Designing a minibinder for a Rhodospirillales response regulator

The target is a two-component system response regulator from Rhodospirillales.

Target sequence: MTKEQAHILLVEDDPATQALLSAFLREAGYSVSGASTAEAMRQAMARATVDLILLDLNLPDGDGIQLAHSVRKQSRVPIIMVTARAQPRDRITGLELGADDYVTKPFHPRELVARVRNVLGRLNGNKEAPGGVVYKFAGWEMDLLWRKLTSPDGDPISMTATEFDLLAVLVARAGQPLTRDQLLEATGAPGREVNDRSIDTLISRIRRKLGDARGGQRMVETCHGHGYRFAVDVQAG

Starting binder sequence: SALKEIIEILKEYKVPLMKEFEKIISKLSEEKLEELLRHIKMMINYHKSYGERPSSKMLNDFVEERIKQLQQQ

A model of the two together, with the target as the first chain:
């Protein structure tokens, strides 16, 4: 066991949205508690250590911005505001008063997960956190924050969460052979069972999505007896 | 009907608690059944945008949570 599961407190009064986001966050490897009101949020924070709060600004019993400010006075727990308030003024005010990030609806749940990962990675590390980083290689563009892969022709490429995570690990450590065990660890939740056949299948799918015409097999090389390597130059930034 | 569509989806995904869910959802109002169906389809559609399907476990846990919420309304 090399990584503890972070606990997310999701503050959202719409039960369907709460259930949906919880499902995506849990699939990403987080432990999740829900709260539908400001009072329920306070009770949840009193009962357990919370590593990050996702806070909807529109709560039935309080203003989310004022609530974020109140929490900041008592705790350093990171806060991401989630709201339909899209005006630039509202975004600036939220960040100035205590939020670590601000996400407007509508959003894709996987993009919220990426922002959660970025905030937690920034707070935990002597090593480079993904999130906010754009990798460029052989004309491709990989955006870790928005979890988008764009071909040299400008076409967006559809990827599963696991495919994206696996490619991101390879790209972040370009030139370094990574064993199947290292790739399994980097793409799985703690305690999740994944076998070598799963990695080989995912690599085959990634190569296909990178295309023979775009050099997919040349970019992700098999290192016989060792694993896989991202074999082209990668520029961060 | 919404009930029939929900049951067909749960069978297709081989949801572990399907029999338990059938008993509970058969007692829900048509309005709640339509709401549940809409949210199940929404989760499936989010996965489709990545060329994927939700796992049986993810769908099971989502449906279980939504049913509990709908019973409290």
């Amino acid at each position: 066991m090399t990584k503890e599961q972070a606990h997310i407190l999701l503050v959202e009064d719409d039960p369907a949205t709460q259930a949906l986001l919880s499902a995506f966050l849990r699939e990403a490897g987080y432990s999740v508690s829900g709260a539908s009101t400001a009072e329920a949020m306070r009770q949840a924070m009193a009962r357990a250590t919370v590593d990050l709060i996702l806070l909807d600004l529109n709560l039935p019993d309080g203003d989310g911005i004022q609530l974020a400010h109140s929490v900041r006075k008592q705790s350093r727990v990171p806060i991401i505001m989630v709201t339909a308030r899209a005006q630039p003024r509202d975004r600036i005010t939220g960040l100035e008063l205590g939020a670590d990030d601000y996400v407007t609806k509508p959003f894709h749940p996987r993009e919220l997960v990426a922002r959660v990962r970025n905030v937690l990675g920034r707070l935990n590390g002597n090593k480079e956190a993904p999130g906010g980083v754009v990798y460029k290689f052989a004309g491709w563009e990989m955006d870790l924050l928005w979890r988008k892969l764009t071909s040299p022709d400008g076409d967006p490429i559809s990827m599963t969460a696991t495919e994206f995570d696996l490619l991101a690990v390879l790209v972040a450590r370009a030139g370094q052979p990574l064993t199947r065990d290292q790739l399994l660890e980097a793409t799985g939740a703690p305690g999740r069972e994944v076998n070598d056949r799963s990695i080989d299948t995912l690599i085959s799918r990634i190569r296909r999505k990178l295309g023979d015409a775009r050099g997919g097999q040349r970019m992700v090389e098999t290192c016989h007896g060792h694993g896989y390597r991202f074999a082209v130059d990668v520029q961060a930034g | 009907s919404a009930l029939k569509e929900i049951i067909e989806i749960l069978k297709e995904y081989k949801v572990p608690l399907m029999k338990e869910f059938e008993k509970i959802i058969s007692k829900l109002s048509e309005e709640k059944l339509e709401e549940l169906l809409r949210h199940i389809k929404m989760m499936i559609n989010y996965h489709k945008s990545y060329g994927e399907r939700p796992s049986s476990k993810m769908l099971n846990d989502f449906v279980e949570e939504r049913i509990k919420q709908l019973q409290q309304q």

All structures and effects on binding described here come from computational prediction, not from laboratory measurement.

1. Is the binder edit E52->L neutral for binding? No, it is predicted to be detrimental compared with the parent, meaning the best design so far, here the starting one. Binder E52 sits in the loop between helices 3 and 4 and forms a salt bridge with target R110. Leucine has no charge to offer the arginine, and the variant cannot be placed reliably on the target. The charge pair probably helps hold this parent in position, and E52 stays.

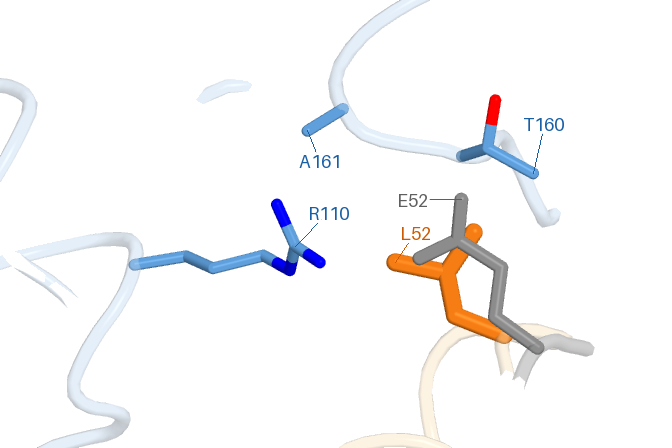
E52->L is overlaid on the parent's pose near target R110, with the old side chain gray, the new one orange and target residues blue. Each close-up shows one of several predicted models, with close polar atoms joined by dashes; the description keeps to bonds found in a majority of the models.

2. Does Y46->T/S49->N/E52->R improve or worsen binding? It is predicted to worsen it greatly, and the parent stands. On binder helix 3, Y46 lies against target L20, F24, H108 and P109, and both Y46 and S49 hydrogen-bond to H108. The edits remove a large ring, change a hydrogen-bonding group and put a positive charge where E52 paired with target R110. No dependable binding position emerges, and any of these changes could contribute.

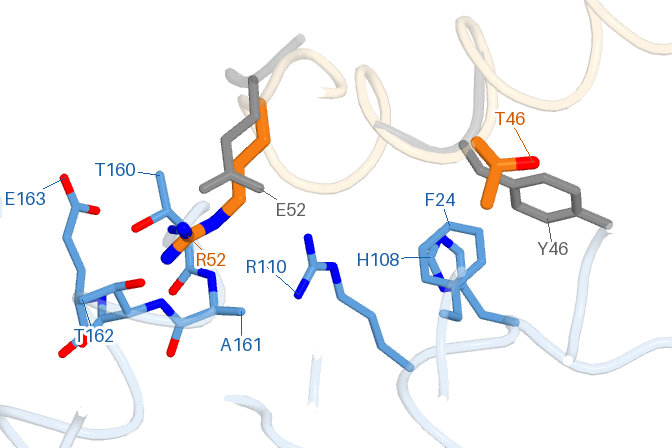
Y46->T and E52->R are overlaid on the parent's pose near target F24, H108 and R110.

3. Does E12->Q/M58->F weaken or strengthen the association? It strengthens it in the prediction, and this variant becomes the parent. Position 12, on binder helix 1, has no lasting target contact before or after. On helix 4, M58 touches target A23, F24 and E27; F58 keeps these and also reaches L20. The binder shifts, so that its R66 meets target P15 and its Q69 hydrogen-bonds to target Q18, while its Y46 and S49 let go of target H108. A ring plausibly fills this largely nonpolar patch better, although the two edits are not tested separately.

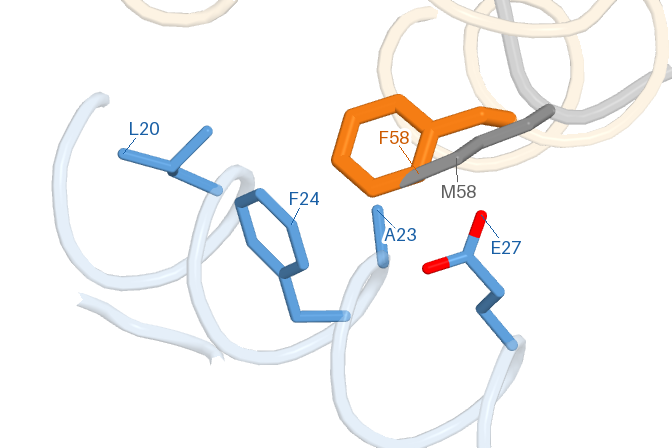
M58->F is shown with target L20, A23, F24 and E27.

4. Does E52->Q gain or lose affinity compared with the parent? It is predicted to lose a great deal, so the edit is dropped. Glutamine has nearly the shape of binder E52 but cannot form its salt bridge with target R110, and the modelled placement becomes uncertain. This suggests that, in this parent, the glutamate's charge matters and its shape alone is not enough.

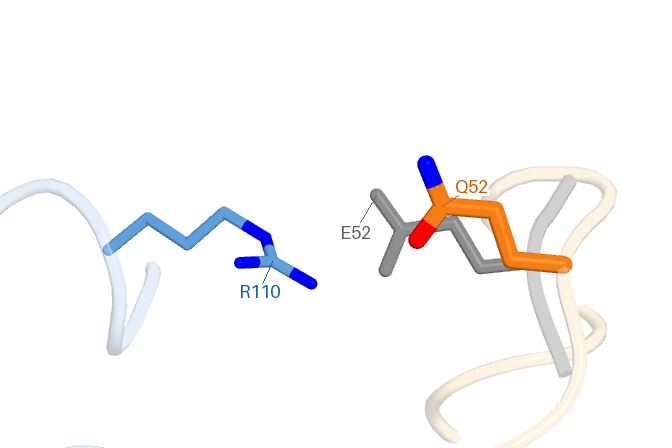
E52->Q is overlaid on the parent's pose beside target R110.

5. What is the verdict on Y50->D? It is very unfavourable, with much weaker predicted binding, and Y50 is kept. This tyrosine on binder helix 3 rests against target H108. Aspartate is short, charged and costly to shield from water, so it is probably a poor substitute for a broad ring. The variant finds no well-defined position on the target.

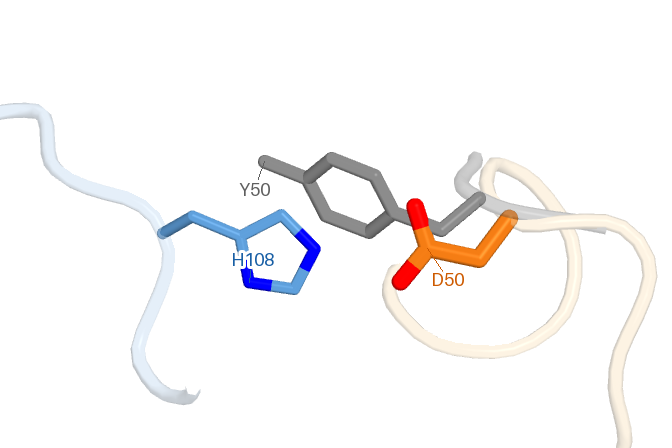
Y50->D is overlaid on the parent's pose beside target H108.

6. Is Y46->G/F62->Q a neutral change? No, it is predicted to be highly detrimental, and the parent stands. Binder Y46 covers target L20, F24 and P109, while F62 on helix 4 covers target A19 and L20. Glycine removes one side chain and can destabilise a helix, and glutamine makes the other polar. The complex is no longer modelled with confidence, perhaps because both rings around target L20 are gone.

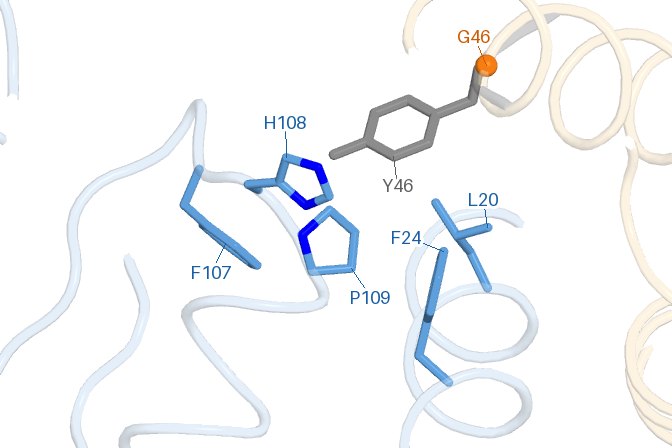
Y46->G is overlaid on the parent's pose near target L20, F24 and P109.

7. Does D61->F improve or worsen binding? It is predicted to improve it greatly, and the edit is carried forward. D61, on binder helix 4, only grazes target R26, whereas F61 lies across A23, R26 and E27. The ring probably suits the alanine and the carbon stems of the two charged residues, and it removes a negative charge near E27. As the binder shifts, its S55 gains a hydrogen bond to target E27, and its E64 takes over from E65 in a salt bridge with target R26.

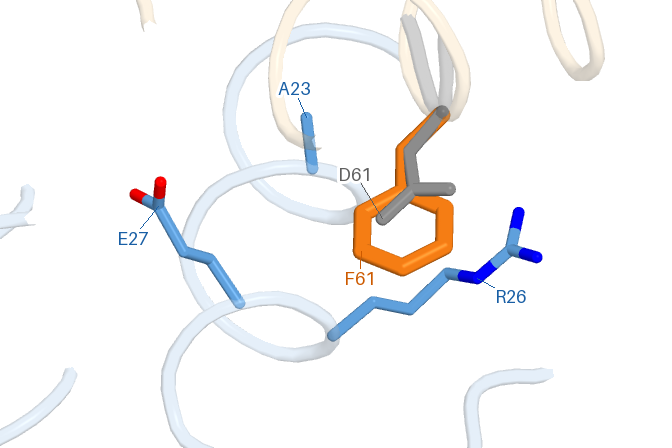
D61->F is shown with target A23, R26 and E27, the old binder overlaid on the new pose.

8. Does E52->D/R53->K/F61->H weaken or strengthen the association? It weakens it sharply in the prediction, and the parent stands. In the binder loop, D52 pairs with target R192 instead of R110, and K53 brushes target G191, where R53 had no regular partner. The more polar H61 keeps target A23 and R26 but loses E27. Binder E65 regains its salt bridge with target R26, but binder K68 comes close to that same positive charge. The lost contact and the repulsion may both count, and no single edit can be blamed.

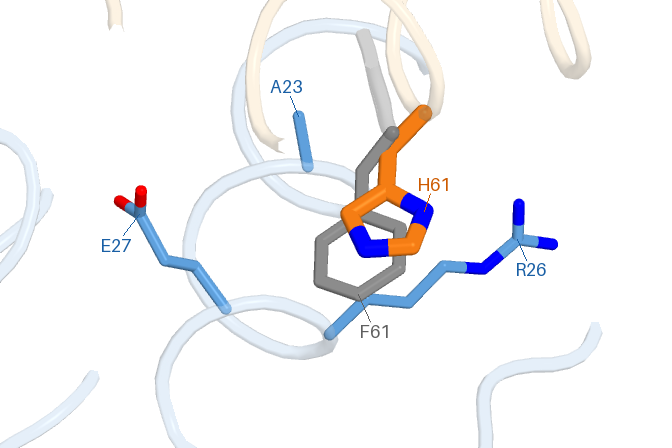
F61->H is shown with target A23, R26 and E27.

9. Does L28->F/F58->I gain or lose affinity? It is predicted to lose affinity, so neither edit is kept. Binder loop position 28 has no stable target contact in either form. Binder I58 still touches target A23, F24 and E27 but, like the earlier methionine, misses L20. This fits the idea that position 58 benefits from a ring's reach, though F28 could also affect the binder's fold.

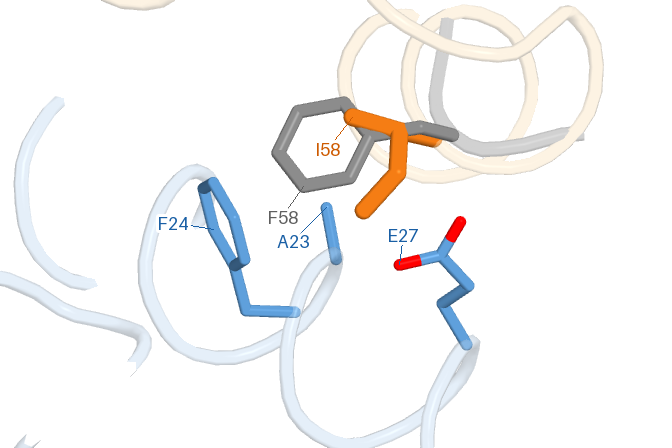
F58->I is shown with target A23, F24 and E27, the old binder overlaid on the new pose.

10. What is the verdict on F58->M/F61->D? It is very unfavourable for predicted binding, and the parent stands. With these starting residues restored, binder M58 loses target L20 and D61 makes no lasting contact. The links from binder S55 to target E27 and from binder E64 to target R26 also disappear. Binder Y46, Y50 and R66 pick up target H108, R110 and A16 respectively, but this apparently does not make up for the loss.

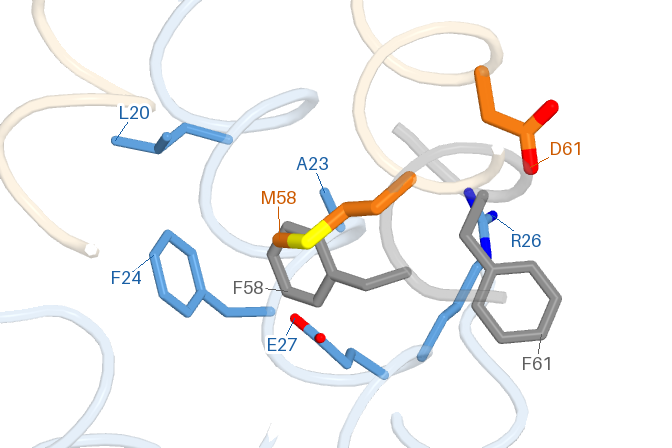
F58->M and F61->D are shown with target L20, A23, F24, R26 and E27.

11. Is F62->H neutral for binding? No, it is predicted to be highly detrimental, and F62 stays. Binder F62 sits against target A19 and L20, whose side chains offer no hydrogen-bond partners. Histidine keeps a ring but brings polar nitrogens, and the variant has no reliable docked position. Since this edit comes alone, it suggests that the site needs a nonpolar side chain, not just a flat one.

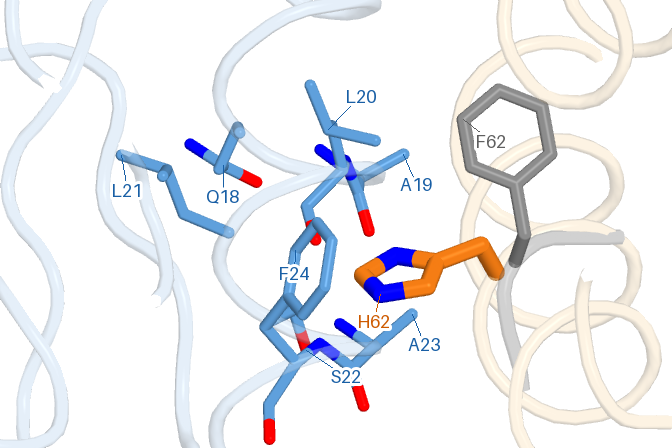
F62->H is overlaid on the parent's pose near target A19, L20 and A23.

12. Does P54->V improve or worsen binding? Neither; it looks about neutral in the prediction, and the parent keeps P54. Neither proline nor valine holds a target contact from this binder loop position. Nearby, binder H47 and Y50 gain contact with target P109, and binder E52 with target H108, but these bring no clear computed benefit.

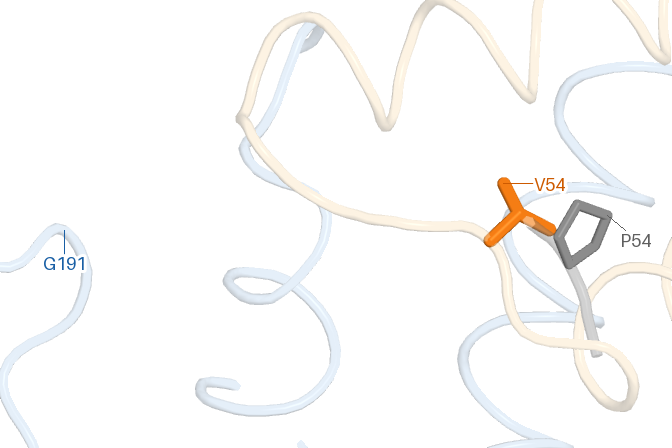
P54->V is shown with target G191.

13. Does E52->K weaken or strengthen the association? It is predicted to weaken it, so E52 remains. Binder K52 cannot make the salt bridge with the likewise positive target R110 and finds no consistent partner in its place. The contacts do not explain why reversing the charge costs less here than removing it does in step 4, although the parents differ.

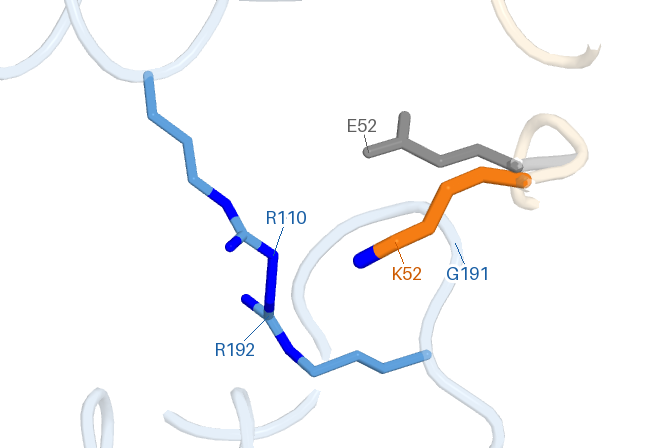
E52->K is shown with target R110, G191 and R192, the old binder overlaid on the new pose.

14. Does E65->P/R66->K/Q69->M gain or lose affinity? It is predicted to lose a great deal, and the parent stands. On binder helix 4, E65 touches target A19, R66 touches P15 and A19, and Q69 hydrogen-bonds to Q18 and the backbone of P15. Proline tends to break a helix, lysine changes the shape of the positive group, and methionine cannot replace glutamine's hydrogen bonds. The binder's position becomes uncertain, and the three effects cannot be separated.

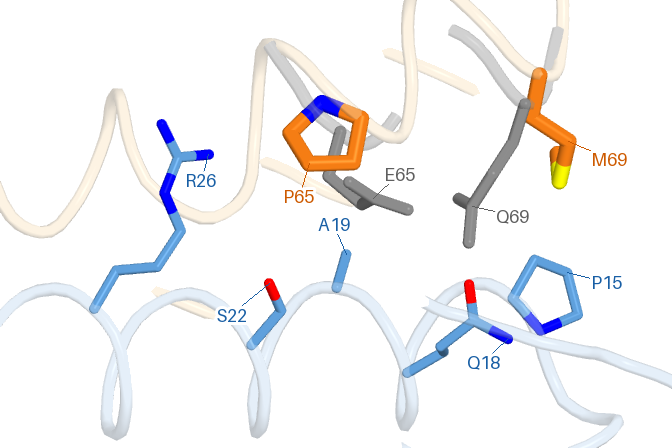
E65->P and Q69->M are overlaid on the parent's pose near target P15, Q18 and A19.

15. What is the verdict on Y46->F/Q69->E? It is very unfavourable, with much weaker predicted binding, and both edits are dropped. Binder Y46, which here touches target F24 and P109, loses only its hydroxyl. Binder Q69 becomes a charged residue that cannot donate a hydrogen bond to the backbone of target P15. Modest as the edits look, no trustworthy arrangement of the complex results, and either could be responsible.

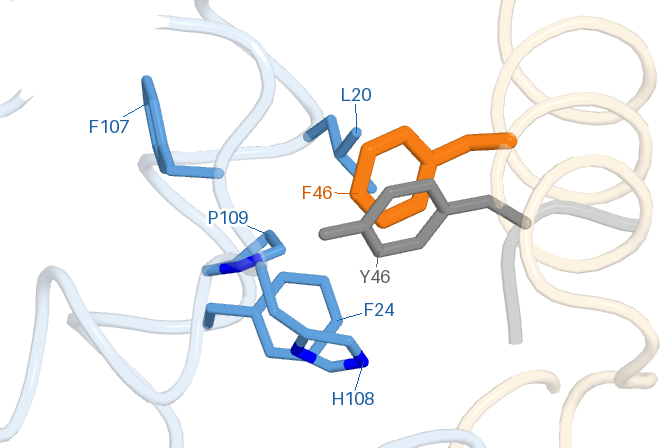
Y46->F is shown with target L20, F24, F107, H108 and P109.

16. Is H47->F/E52->L/L59->F a neutral change? No, it is predicted to be beneficial, and this variant becomes the parent. On binder helix 3, H47 only skims target F24, whereas F47 lies against F24 and P109. Binder L52 gives up the R110 salt bridge and also meets P109, while position 59 on helix 4 has no steady target contact in either form. Binder Y50 gains P109 and a hydrogen bond to the backbone of target F107, and binder K57 reaches target E27. E52->L alone is unfavourable in step 1, so its effect seems to depend on its surroundings. A nonpolar cluster around P109 may compensate for the lost charge pair, but no edit earns the credit alone.

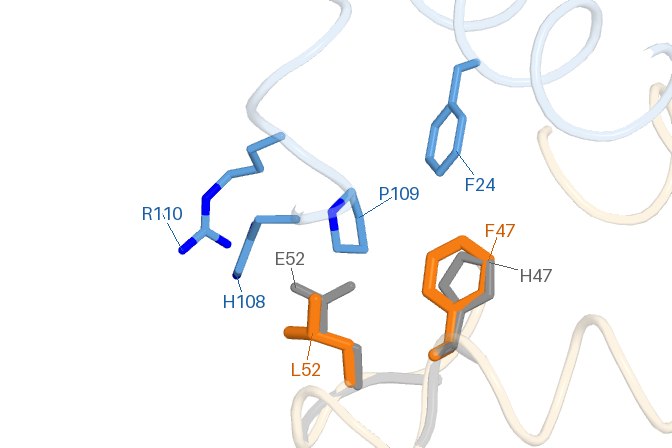
H47->F and E52->L are shown with target F24, P109 and R110, the old binder overlaid on the new pose.

17. Does Y50->M improve or worsen binding? It is predicted to worsen it, and Y50 is kept. Binder M50 still touches target H108 and P109 but loses both the contact with F107 and the hydrogen bond to its backbone. Binder K57 and F58 also lose touch with target E27. Methionine appears to supply some of the tyrosine's nonpolar surface, without its ring or hydroxyl.

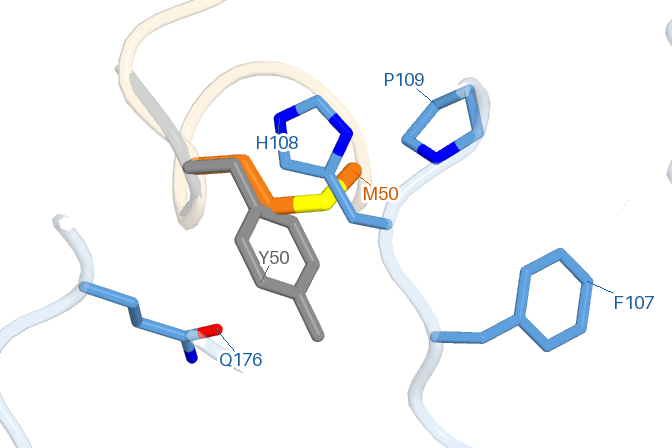
Y50->M is shown with target F107, H108 and P109, the old binder overlaid on the new pose.

18. Does H39->N/L52->V/F62->N weaken or strengthen the association? It is predicted to weaken it severely, and the parent stands. Binder H39 on helix 3 touches target A16, L52 touches P109, and F62 covers A19 and L20. All three side chains shrink, and the variant cannot be docked with confidence. A polar residue at 62 fits the losses in steps 6 and 11, though the other edits may contribute.

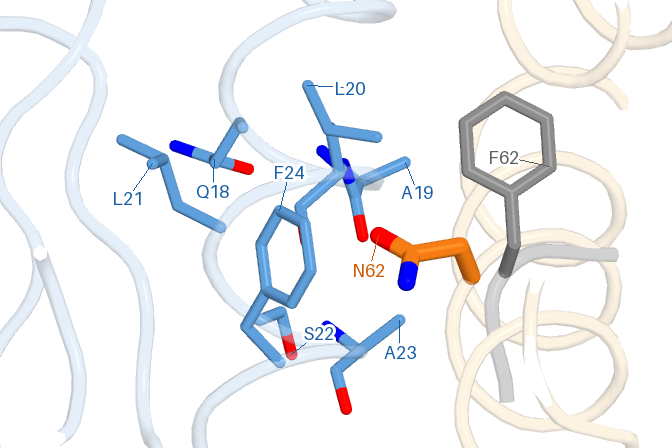
F62->N is overlaid on the parent's pose near target A19, L20 and A23.

The best design overall comes from step 16 and carries E12->Q/H47->F/E52->L/M58->F/L59->F/D61->F. It is predicted to bind far better than the starting design, with a confidently modelled interface.

Final binder sequence: SALKEIIEILKQYKVPLMKEFEKIISKLSEEKLEELLRHIKMMINYFKSYGLRPSSKFFNFFVEERIKQLQQQ

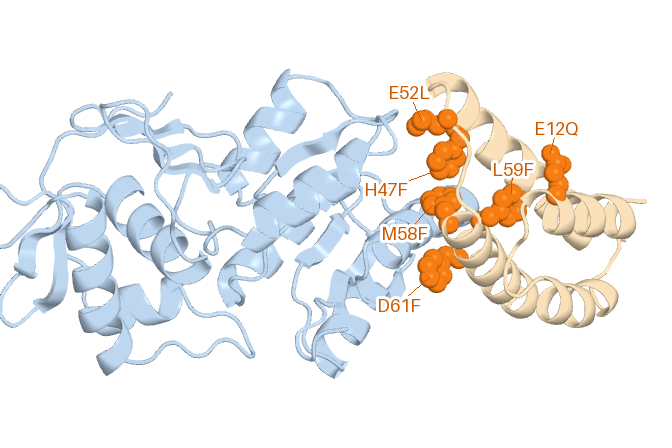
The whole final complex shows the target in pale blue and the binder in pale orange, with side chains that differ from the start as orange spheres.

For this target, the predictions favor aromatic side chains over the helical surface from A19 to E27 and the loop from F107 to P109. On binder helix 4, F61 across target A23, R26 and E27 gives the clearest single gain, and F62 over A19 and L20 should stay nonpolar. Binder F58, which reaches target L20, has support only from combined edits. On helix 3, the favored design has F47 against target F24 and P109, with Y46 and Y50 both touching P109 and hydrogen-bonding to the backbone of F107.

Around this core, the predictions favor polar partners: binder Q69 for target P15's backbone and Q18, binder E64 for target R26, and binder S55 for target E27. Binder position 52 does best as glutamate facing target R110, except in the step 16 combination, where leucine joins F47 at target P109. They argue against small or polar replacements for the interface rings, and against removing the charge at 52 on its own. A proline within helix 4 and the loss of Q69's amide also look risky, though each appears only alongside other edits.